The target is a RidA family protein from an unclassified Streptomyces.

Target sequence: MTEKITRINPDQLHHTPGYHHVTVVEAGRTAHLAGQCPLDRNGDLVGPGSFEEQTDQVVANASVALAAVSAQPHHVVRSVIYVRSDDRDVLGATWDRLTNSAIGPAFTTASTLLGVTQLGFSGQLVELDLTVALPD

Starting binder sequence: QRVSAQLGGETYYKEDSYAAILDLDPVDAGRRAVELSRGFGDPSLNGFYARVLQVVLPDEDLRRAAEVIREQAKDQPESFRRFVERLLARLQ

Structure prediction before any mutation:
């Protein structure tokens, strides 16, 4: 068994809600996924006005992107979550939904959760930016 | 510990089970999606698999898969059933 990805929480840093402070990746191929947005195949927004529906759609779109490079959620080595809200409860609920989703293991890596003023598509409330260490 | 389910003599793991529906004919994909959600005992997976199919299938194929999902998931939460009805309405 080869340990390509190592996740570290130094005892000196605060306890996290599931992510790791440090993710170390051995040399290899890396896939940089474009920010995943809550759009359907035709580019139309799914779940207008709903953080929950848009989070679910981003999870599905991220899964499709991972499958395209034969990667699984646990191969994700960096995640950045953008939420169009200044309400920390909305940010927390989005984090909880992501960590309990089908790609929940993607959020055990080094992760950043941000509230932002706007995202790129009209009506977009959630975006997910993932970096993947590809399996050999 | 990974969450697993047994379906038709095959073992599936929740975190990568979506791959099992990507290469199937639409009718089979729809049926498998509902079977997996039941097998894991996790109704939220119905929504997840349906949204994956919404991305990967052309509209005609998606309609066929969604019709199977609607028929086989009548016992699922109203939010999911409503999502499927909205999806089929868009595809009519």
């Amino acid at each position: 068994m080869t340990e390509k990805i190592t996740r570290i929480n130094p005892d000196q840093l605060h306890h996290t809600p599931g992510y790791h402070h440090v993710t170390v990746v051995e040399a290899g191929r890396t896939a940089h996924l474009a920010g995943q947005c809550p759009l359907d195949r035709n580019g139309d927004l799914v779940g207008p006005g709903s953080f929950e529906e848009q989070t679910d759609q981003v999870v599905a779109n991220a899964s499709v992107a991972l499958a395209a490079v034969s990667a699984q959620p646990h191969h994700v080595v960096r995640s950045v979550i953008y939420v169009r809200s200044d309400d920390r409860d909305v940010l927390g609920a989005t984090w909880d939904r992501l960590t309990n989703s089908a790609i929940g293991p993607a959020f055990t890596t080094a992760s950043t959760l941000l509230g932002v003023t706007q995202l790129g598509f009209s009506g977009q409330l959630v975006e997910l930016d993932l970096t993947v260490a590809l399996p050999d | 510990q990974r969450v697993s389910a047994q379906l038709g003599g095959e073992t599936y793991y929740k975190e990568d089970s979506y791959a099992a529906i990507l290469d199937l004919d639409p009718v089979d994909a729809g049926r498998r999606a509902v079977e997996l959600s039941r097998g894991f005992g996790d109704p939220s997976l119905n929504g997840f698999y349906a949204r994956v199919l919404q991305v990967v299938l052309p509209d005609e194929d998606l309609r066929r898969a969604a019709e199977v999902i609607r028929e086989q998931a009548k016992d699922q939460p109203e939010s999911f059933r409503r999502f499927v009805e909205r999806l089929l309405a868009r595809l009519q």

All structures and binding effects described here come from computation, and none has been measured.

## Design 1: F48Y, R51F, F83D

The starting binder is the template, and it remains so unless a design improves on it. On its third helix, Phe48 rests against target Val59, Ala60, Ser63 and Ala102, while Arg51 lies along target Asp56 and Gln57, hydrogen-bonding to Gln57 through both side chain and backbone. Binder Phe83 makes no lasting contact.

The binder with F48Y, R51F and F83D is predicted to underperform the template by a wide margin, so the changes are dropped. No reliable bound pose emerges to show new contacts. Phenylalanine cannot supply arginine's side-chain hydrogen bond, which is one plausible cause.

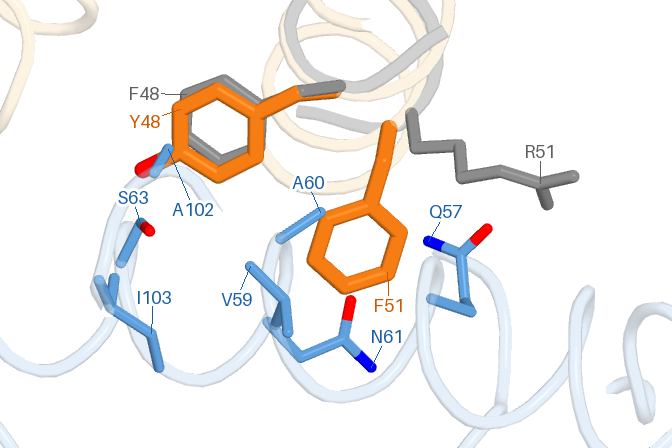
F48Y and R51F laid onto the template's pose, with old side chains gray, new ones orange and target residues, including Gln57, Val59 and Ala60, blue. Only one of the repeated predictions is pictured each time, with dashes for its possible hydrogen bonds; some don't hold up in repeat predictions, and the text doesn't count them.

## Design 2: D16N, L22Y, R51M

Binder Asp16 and Leu22 have no consistent target partner, whereas Arg51 engages target Gln57. The predicted outcome of these changes is a large loss of binding, and the template stays. The model cannot place this binder with certainty. Methionine keeps a long, flexible chain, so the missing charged, hydrogen-bonding tip may matter.

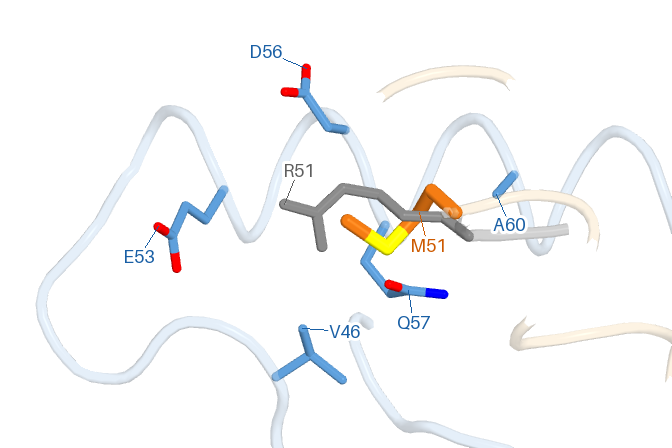
R51M on the template's pose, near target Glu53, Asp56 and Gln57.

## Design 3: E15N, Y18L, F48Q

Binder Glu15 grazes target Gln72, Tyr18 on the first helix leans on target Ala67, and Phe48 covers the patch around target Val59. The complex with these changes is predicted to be far looser than with the template, and its geometry is unresolved. Keeping Arg51 is not enough here. A polar glutamine probably suits that largely nonpolar patch poorly.

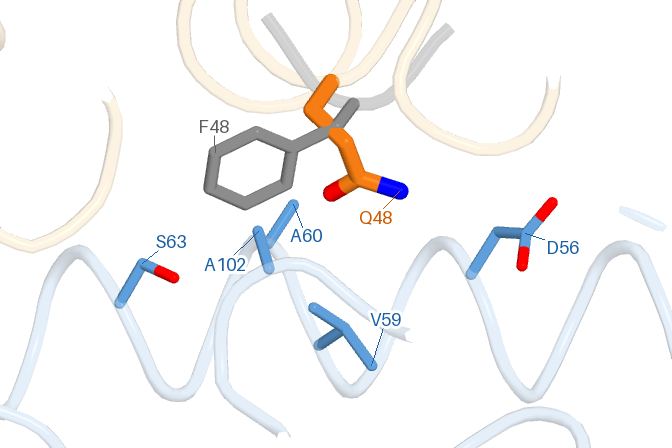
F48Q beside target Val59, Ala60, Ser63 and Ala102.

## Design 4: Y18L, F48L, R51A

These changes shrink the binder side chains that meet target Ala67, Val59 and Gln57, respectively. This variant is expected to bind much worse, and it is set aside. It finds no dependable pose, perhaps because the shorter side chains cover too little of the target helix.

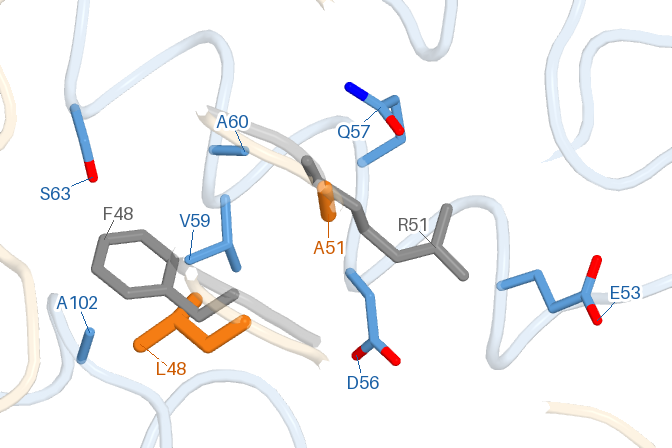
F48L and R51A on the template's pose, facing target Gln57, Val59 and Ala60.

## Design 5: R51N, L57W, P58V

Binder Arg51 bonds to target Gln57. In the loop after its helix, Leu57 brushes target Arg41 and Pro58 sits against it. The changed binder falls far short of the template in predicted binding, with no clear placement. Asparagine is polar but may lack arginine's reach, and the loop may also change shape.

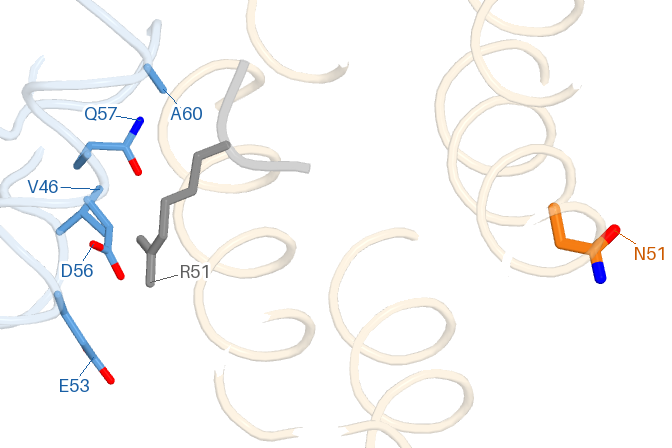
R51N on the template's pose, near target Asp56 and Gln57.

## Design 6: F48S, R51Q, L57W

Binder Phe48 and Arg51 both lie on the target helix, and Leu57 skims target Arg41. The computed result is a steep loss of binding, leaving the template in place. The new contacts are uncertain, but serine likely leaves much of the phenyl ring's footprint bare.

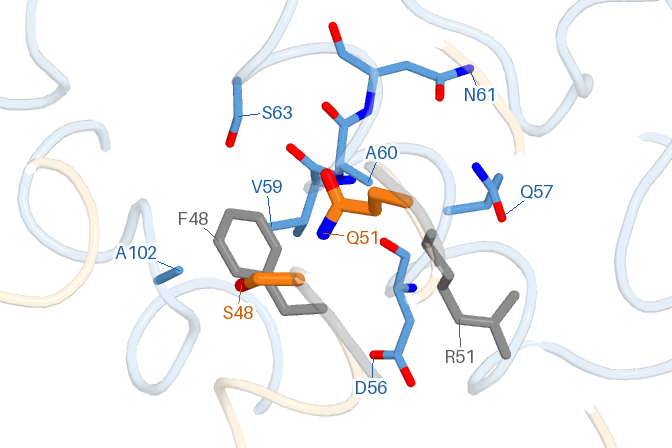
R51Q and F48S on the template's pose, with target Gln57, Val59 and Ala60.

## Design 7: F48M, R51Y, L57F

The same binder positions, facing target Val59, Gln57 and Arg41, now all receive bulky side chains. The modelled complex is likely much looser than the template's, and no trustworthy pose results. Bulk alone seems unable to replace the original shapes and charge.

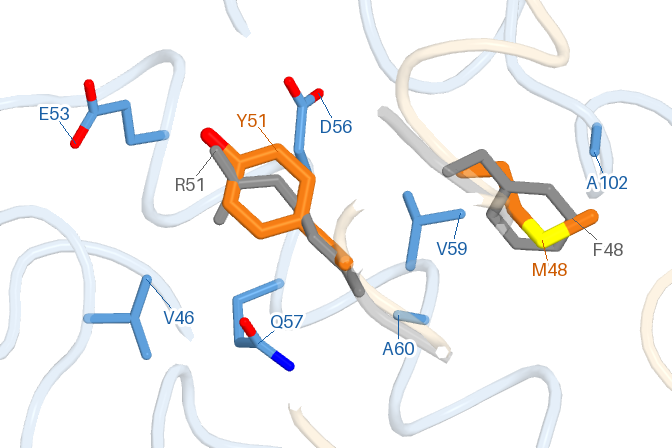
R51Y and F48M beside target Asp56, Gln57 and Val59.

## Design 8: F48H, R51P, R86T

Alongside the helix contacts of binder Phe48 and Arg51, Arg86 on the fifth helix forms a salt bridge with target Glu53. This variant is predicted to bind far worse and is discarded. Its placement is unclear. Threonine cannot form the salt bridge, and proline may distort the binder's third helix.

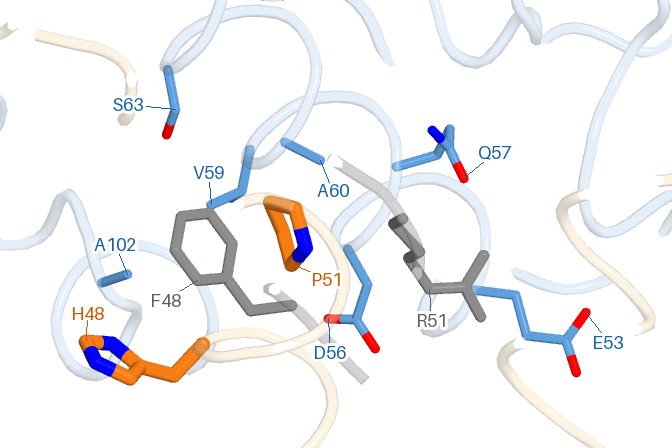
F48H and R51P on the template's pose, near target Gln57, Val59 and Ala60.

## Design 9: K14W, Y18F, R51V

Binder Lys14 has no regular partner, Tyr18 touches target Ala67, and Arg51 meets target Asp56 and Gln57. The binder with these changes is predicted to trail the template badly, without settling on the target. Short, nonpolar valine seems ill suited to those polar partners, although losing the tyrosine hydroxyl could contribute.

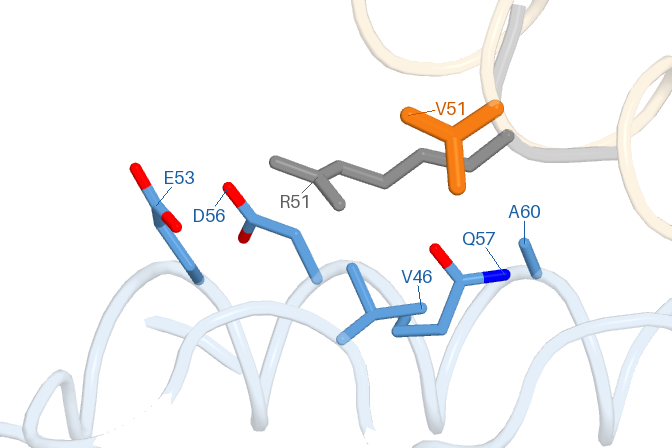
R51V on the template's pose, with target Asp56 and Gln57.

## Design 10: Y18I, V52F, V56Q

Binder Tyr18, Val52 and Val56 contact target Ala67, Ala60 and Val64, respectively, and the Val56 backbone hydrogen-bonds to target Arg41. The expected outcome is a large loss of binding, so the template stands. No firm pose is available. Phenylalanine may crowd the close approach to Ala60, while glutamine brings a polar group to a nonpolar stripe.

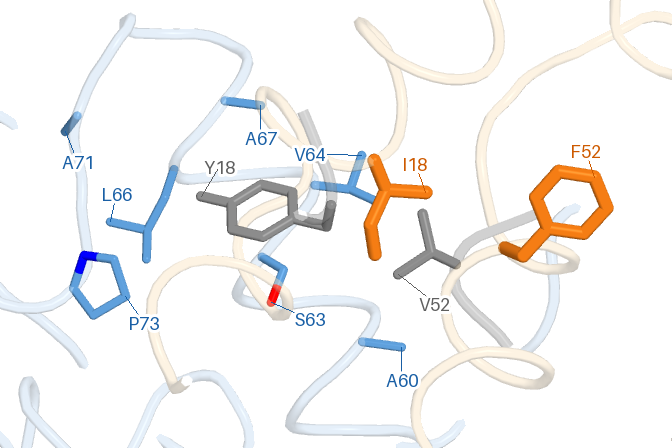
Y18I and V52F on the template's pose, against target Ala60, Val64 and Ala67.

## Design 11: L22R, L45Y, F48L

Binder Leu22 makes no stable contact, Leu45 just reaches target Ala102, and Phe48 presses on that alanine and its neighbors. The complex is predicted to be looser than the template's, though the drop is less severe than the earlier ones. Its contacts are unresolved. Design 4 also carries F48L and fares worse, which suggests that retaining Tyr18 and Arg51 helps, but the other changes differ too.

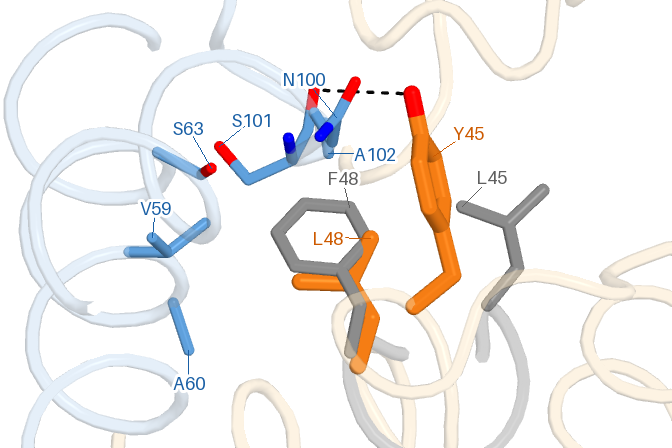
F48L and L45Y near target Val59, Ser63 and Ala102.

## Design 12: F48A, R51F, V56A

Binder Phe48, Arg51 and Val56 together span the target helix from Asp56 to Val64. This variant is computed to bind much more weakly and is not kept. It has no well-defined pose. The alanines probably give up nonpolar packing, compounding the loss of arginine's polar tip.

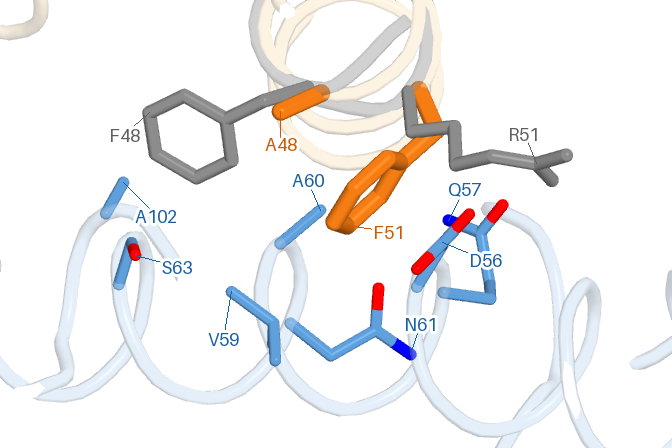
R51F and F48A on the template's pose, with target Gln57, Val59 and Ala60.

## Design 13: L45V, P58K, R90F

Binder Leu45 and Arg90 only graze target Ala102 and Asp40, respectively, while Pro58 rests on target Arg41. The changed binder is predicted to underperform the template greatly and cannot be placed reliably. Such modest contacts do not readily explain so large a loss, though lysine might repel Arg41.

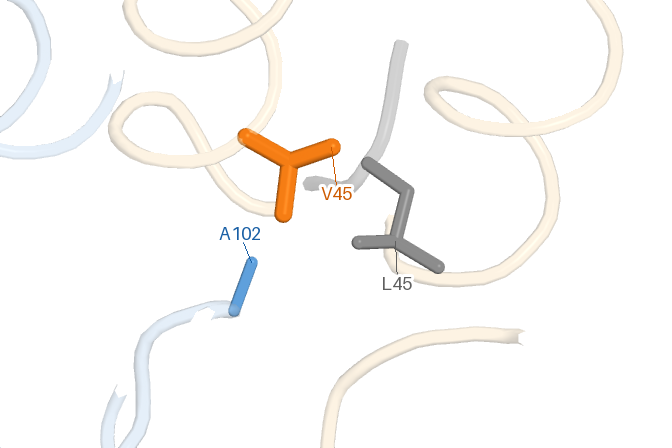
L45V on the template's pose, beside target Ala102.

## Design 14: L22F, V52L, V56Q

Binder Leu22 lacks a steady partner, while Val52 and Val56 sit on target Ala60 and Val64. The modelled outcome is a sharp loss of binding, with no convincing pose, and the template is retained. As in design 10, a larger residue at 52 accompanies a polar one at 56, so either could be responsible.

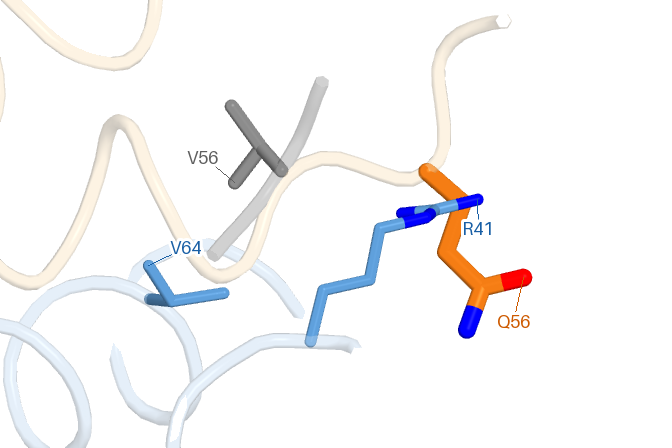
V56Q on the template's pose, near target Arg41 and Val64.

## Design 15: Y18H, R51N, V55I

Binder Tyr18 meets target Ala67, Arg51 meets target Gln57, and the Val55 backbone hydrogen-bonds to target Arg41. This complex is expected to be far looser than the template's, and its arrangement is uncertain. R51N recurs from design 5, consistent with a need for arginine, though neither design isolates it.

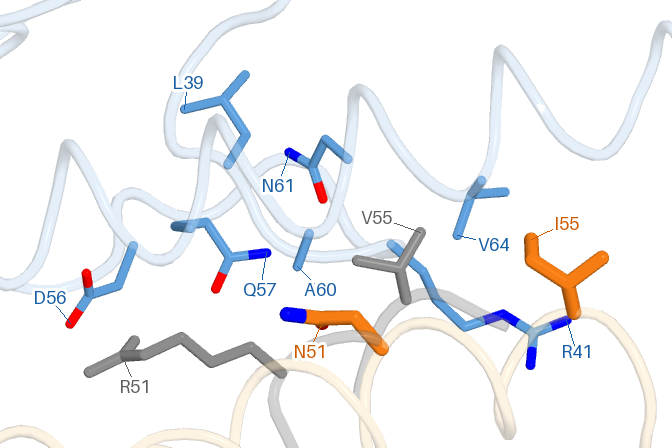
R51N and V55I among target Arg41, Gln57, Asn61 and Val64.

## Design 16: E15F, V55E, R86K

Binder Glu15 lightly touches target Gln72, Val55 bonds through its backbone to target Arg41, and Arg86 pairs with target Glu53. This variant is predicted to bind worse, so its changes are dropped. No secure pose shows why. Lysine preserves the charge at 86, but glutamate at 55 may be costly to bury near target Val64.

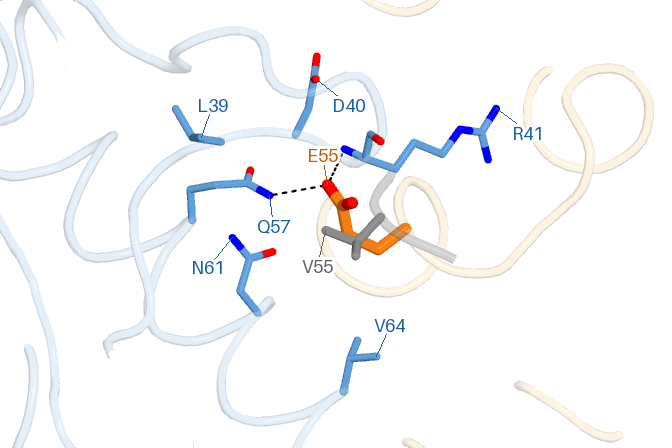
V55E near target Asp40, Arg41, Asn61 and Val64.

## Design 17: R2E, A5V, Q54M

Binder Arg2 and Ala5 make no lasting target contact, and Gln54 on the third helix lies against target Asp40. The binder with these changes is predicted to outbind the template by a wide margin. It becomes the new template, carrying all three forward.

Met54 nestles against target Val46 and forms a backbone-to-backbone hydrogen bond with target Arg41, while binder Val55 loses its backbone bond to that arginine. Farther away, binder Glu15 gains contact with target Pro73 and His74, including a hydrogen bond to the histidine. Methionine's flexible, nonpolar chain suits a valine neighbor and may help seat the whole binder. Binder Glu2 and Val5 still have no steady partners, but indirect effects are possible, so the gain belongs to the set.

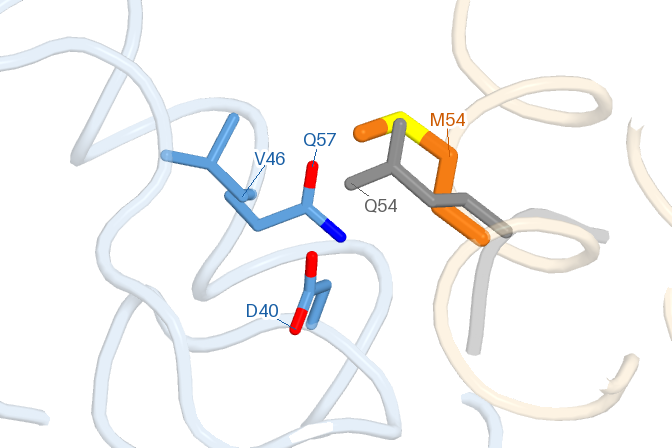
Q54M with target Asp40, Val46 and Gln57.

## Design 18: A19I, A66L, V68S

Binder Ala19 is on the first helix, and Ala66 and Val68 are on the fourth. None consistently touches the target. The predicted outcome is a gain in binding over the template, and all three changes are kept.

Ile19 now reaches target Ala67, while binder Pro58 loses its contact with target Arg41. Binder Leu66 and Ser68 form no lasting target contacts. The larger isoleucine plausibly extends the nonpolar surface beside Tyr18, although its effect is not separated from the other changes.

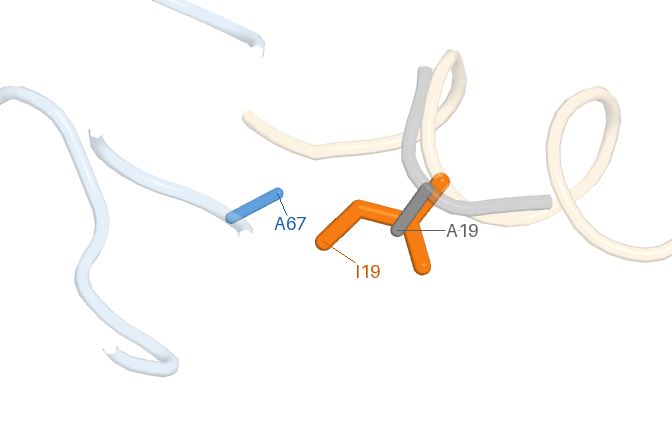
A19I beside target Ala67.

## What this target wants from a binder

Design 18 is the best overall, combining R2E, A5V, A19I, Q54M, A66L and V68S. It is predicted to bind far better than the starting binder, with a well-defined interface.

Final binder sequence: QEVSVQLGGETYYKEDSYIAILDLDPVDAGRRAVELSRGFGDPSLNGFYARVLMVVLPDEDLRRALESIREQAKDQPESFRRFVERLLARLQ

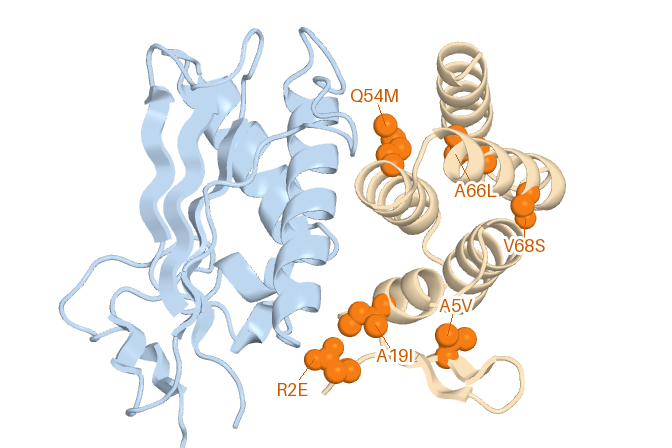
The whole final complex, with the target pale blue, the binder pale orange and side chains that differ from the start as orange spheres.

The predictions favor a close nonpolar fit along the target helix. Binder Phe48 covers target Val59, Ala60, Ser63 and nearby Ala102. Compact valines at binder positions 52, 55 and 56 line target Ala60, Asn61 and Val64. Binder Tyr18 and Ile19 share target Ala67, and the tyrosine also hydrogen-bonds to the backbone of target Ser63. Beside the helix, a flexible nonpolar residue such as Met54 reaches target Val46, while the backbones of binder Met54 and Val56 hold target Arg41.

Around this core, the predictions favor polar partners. At one end, binder Arg51 bonds to target Gln57 and Arg86 pairs with target Glu53. At the other, binder Glu15 and Asp16 hydrogen-bond to target His74 and Gln72, respectively. Binder Asp59 adds a bond to target Asn42.

The predictions disfavor designs that replace Tyr18, Phe48 or Arg51, enlarge Val52, or put polar side chains at 55 or 56. Each such change comes with others, so these cautions are inferences. The favored approach is to preserve the central contacts and add nonpolar reach at their edges.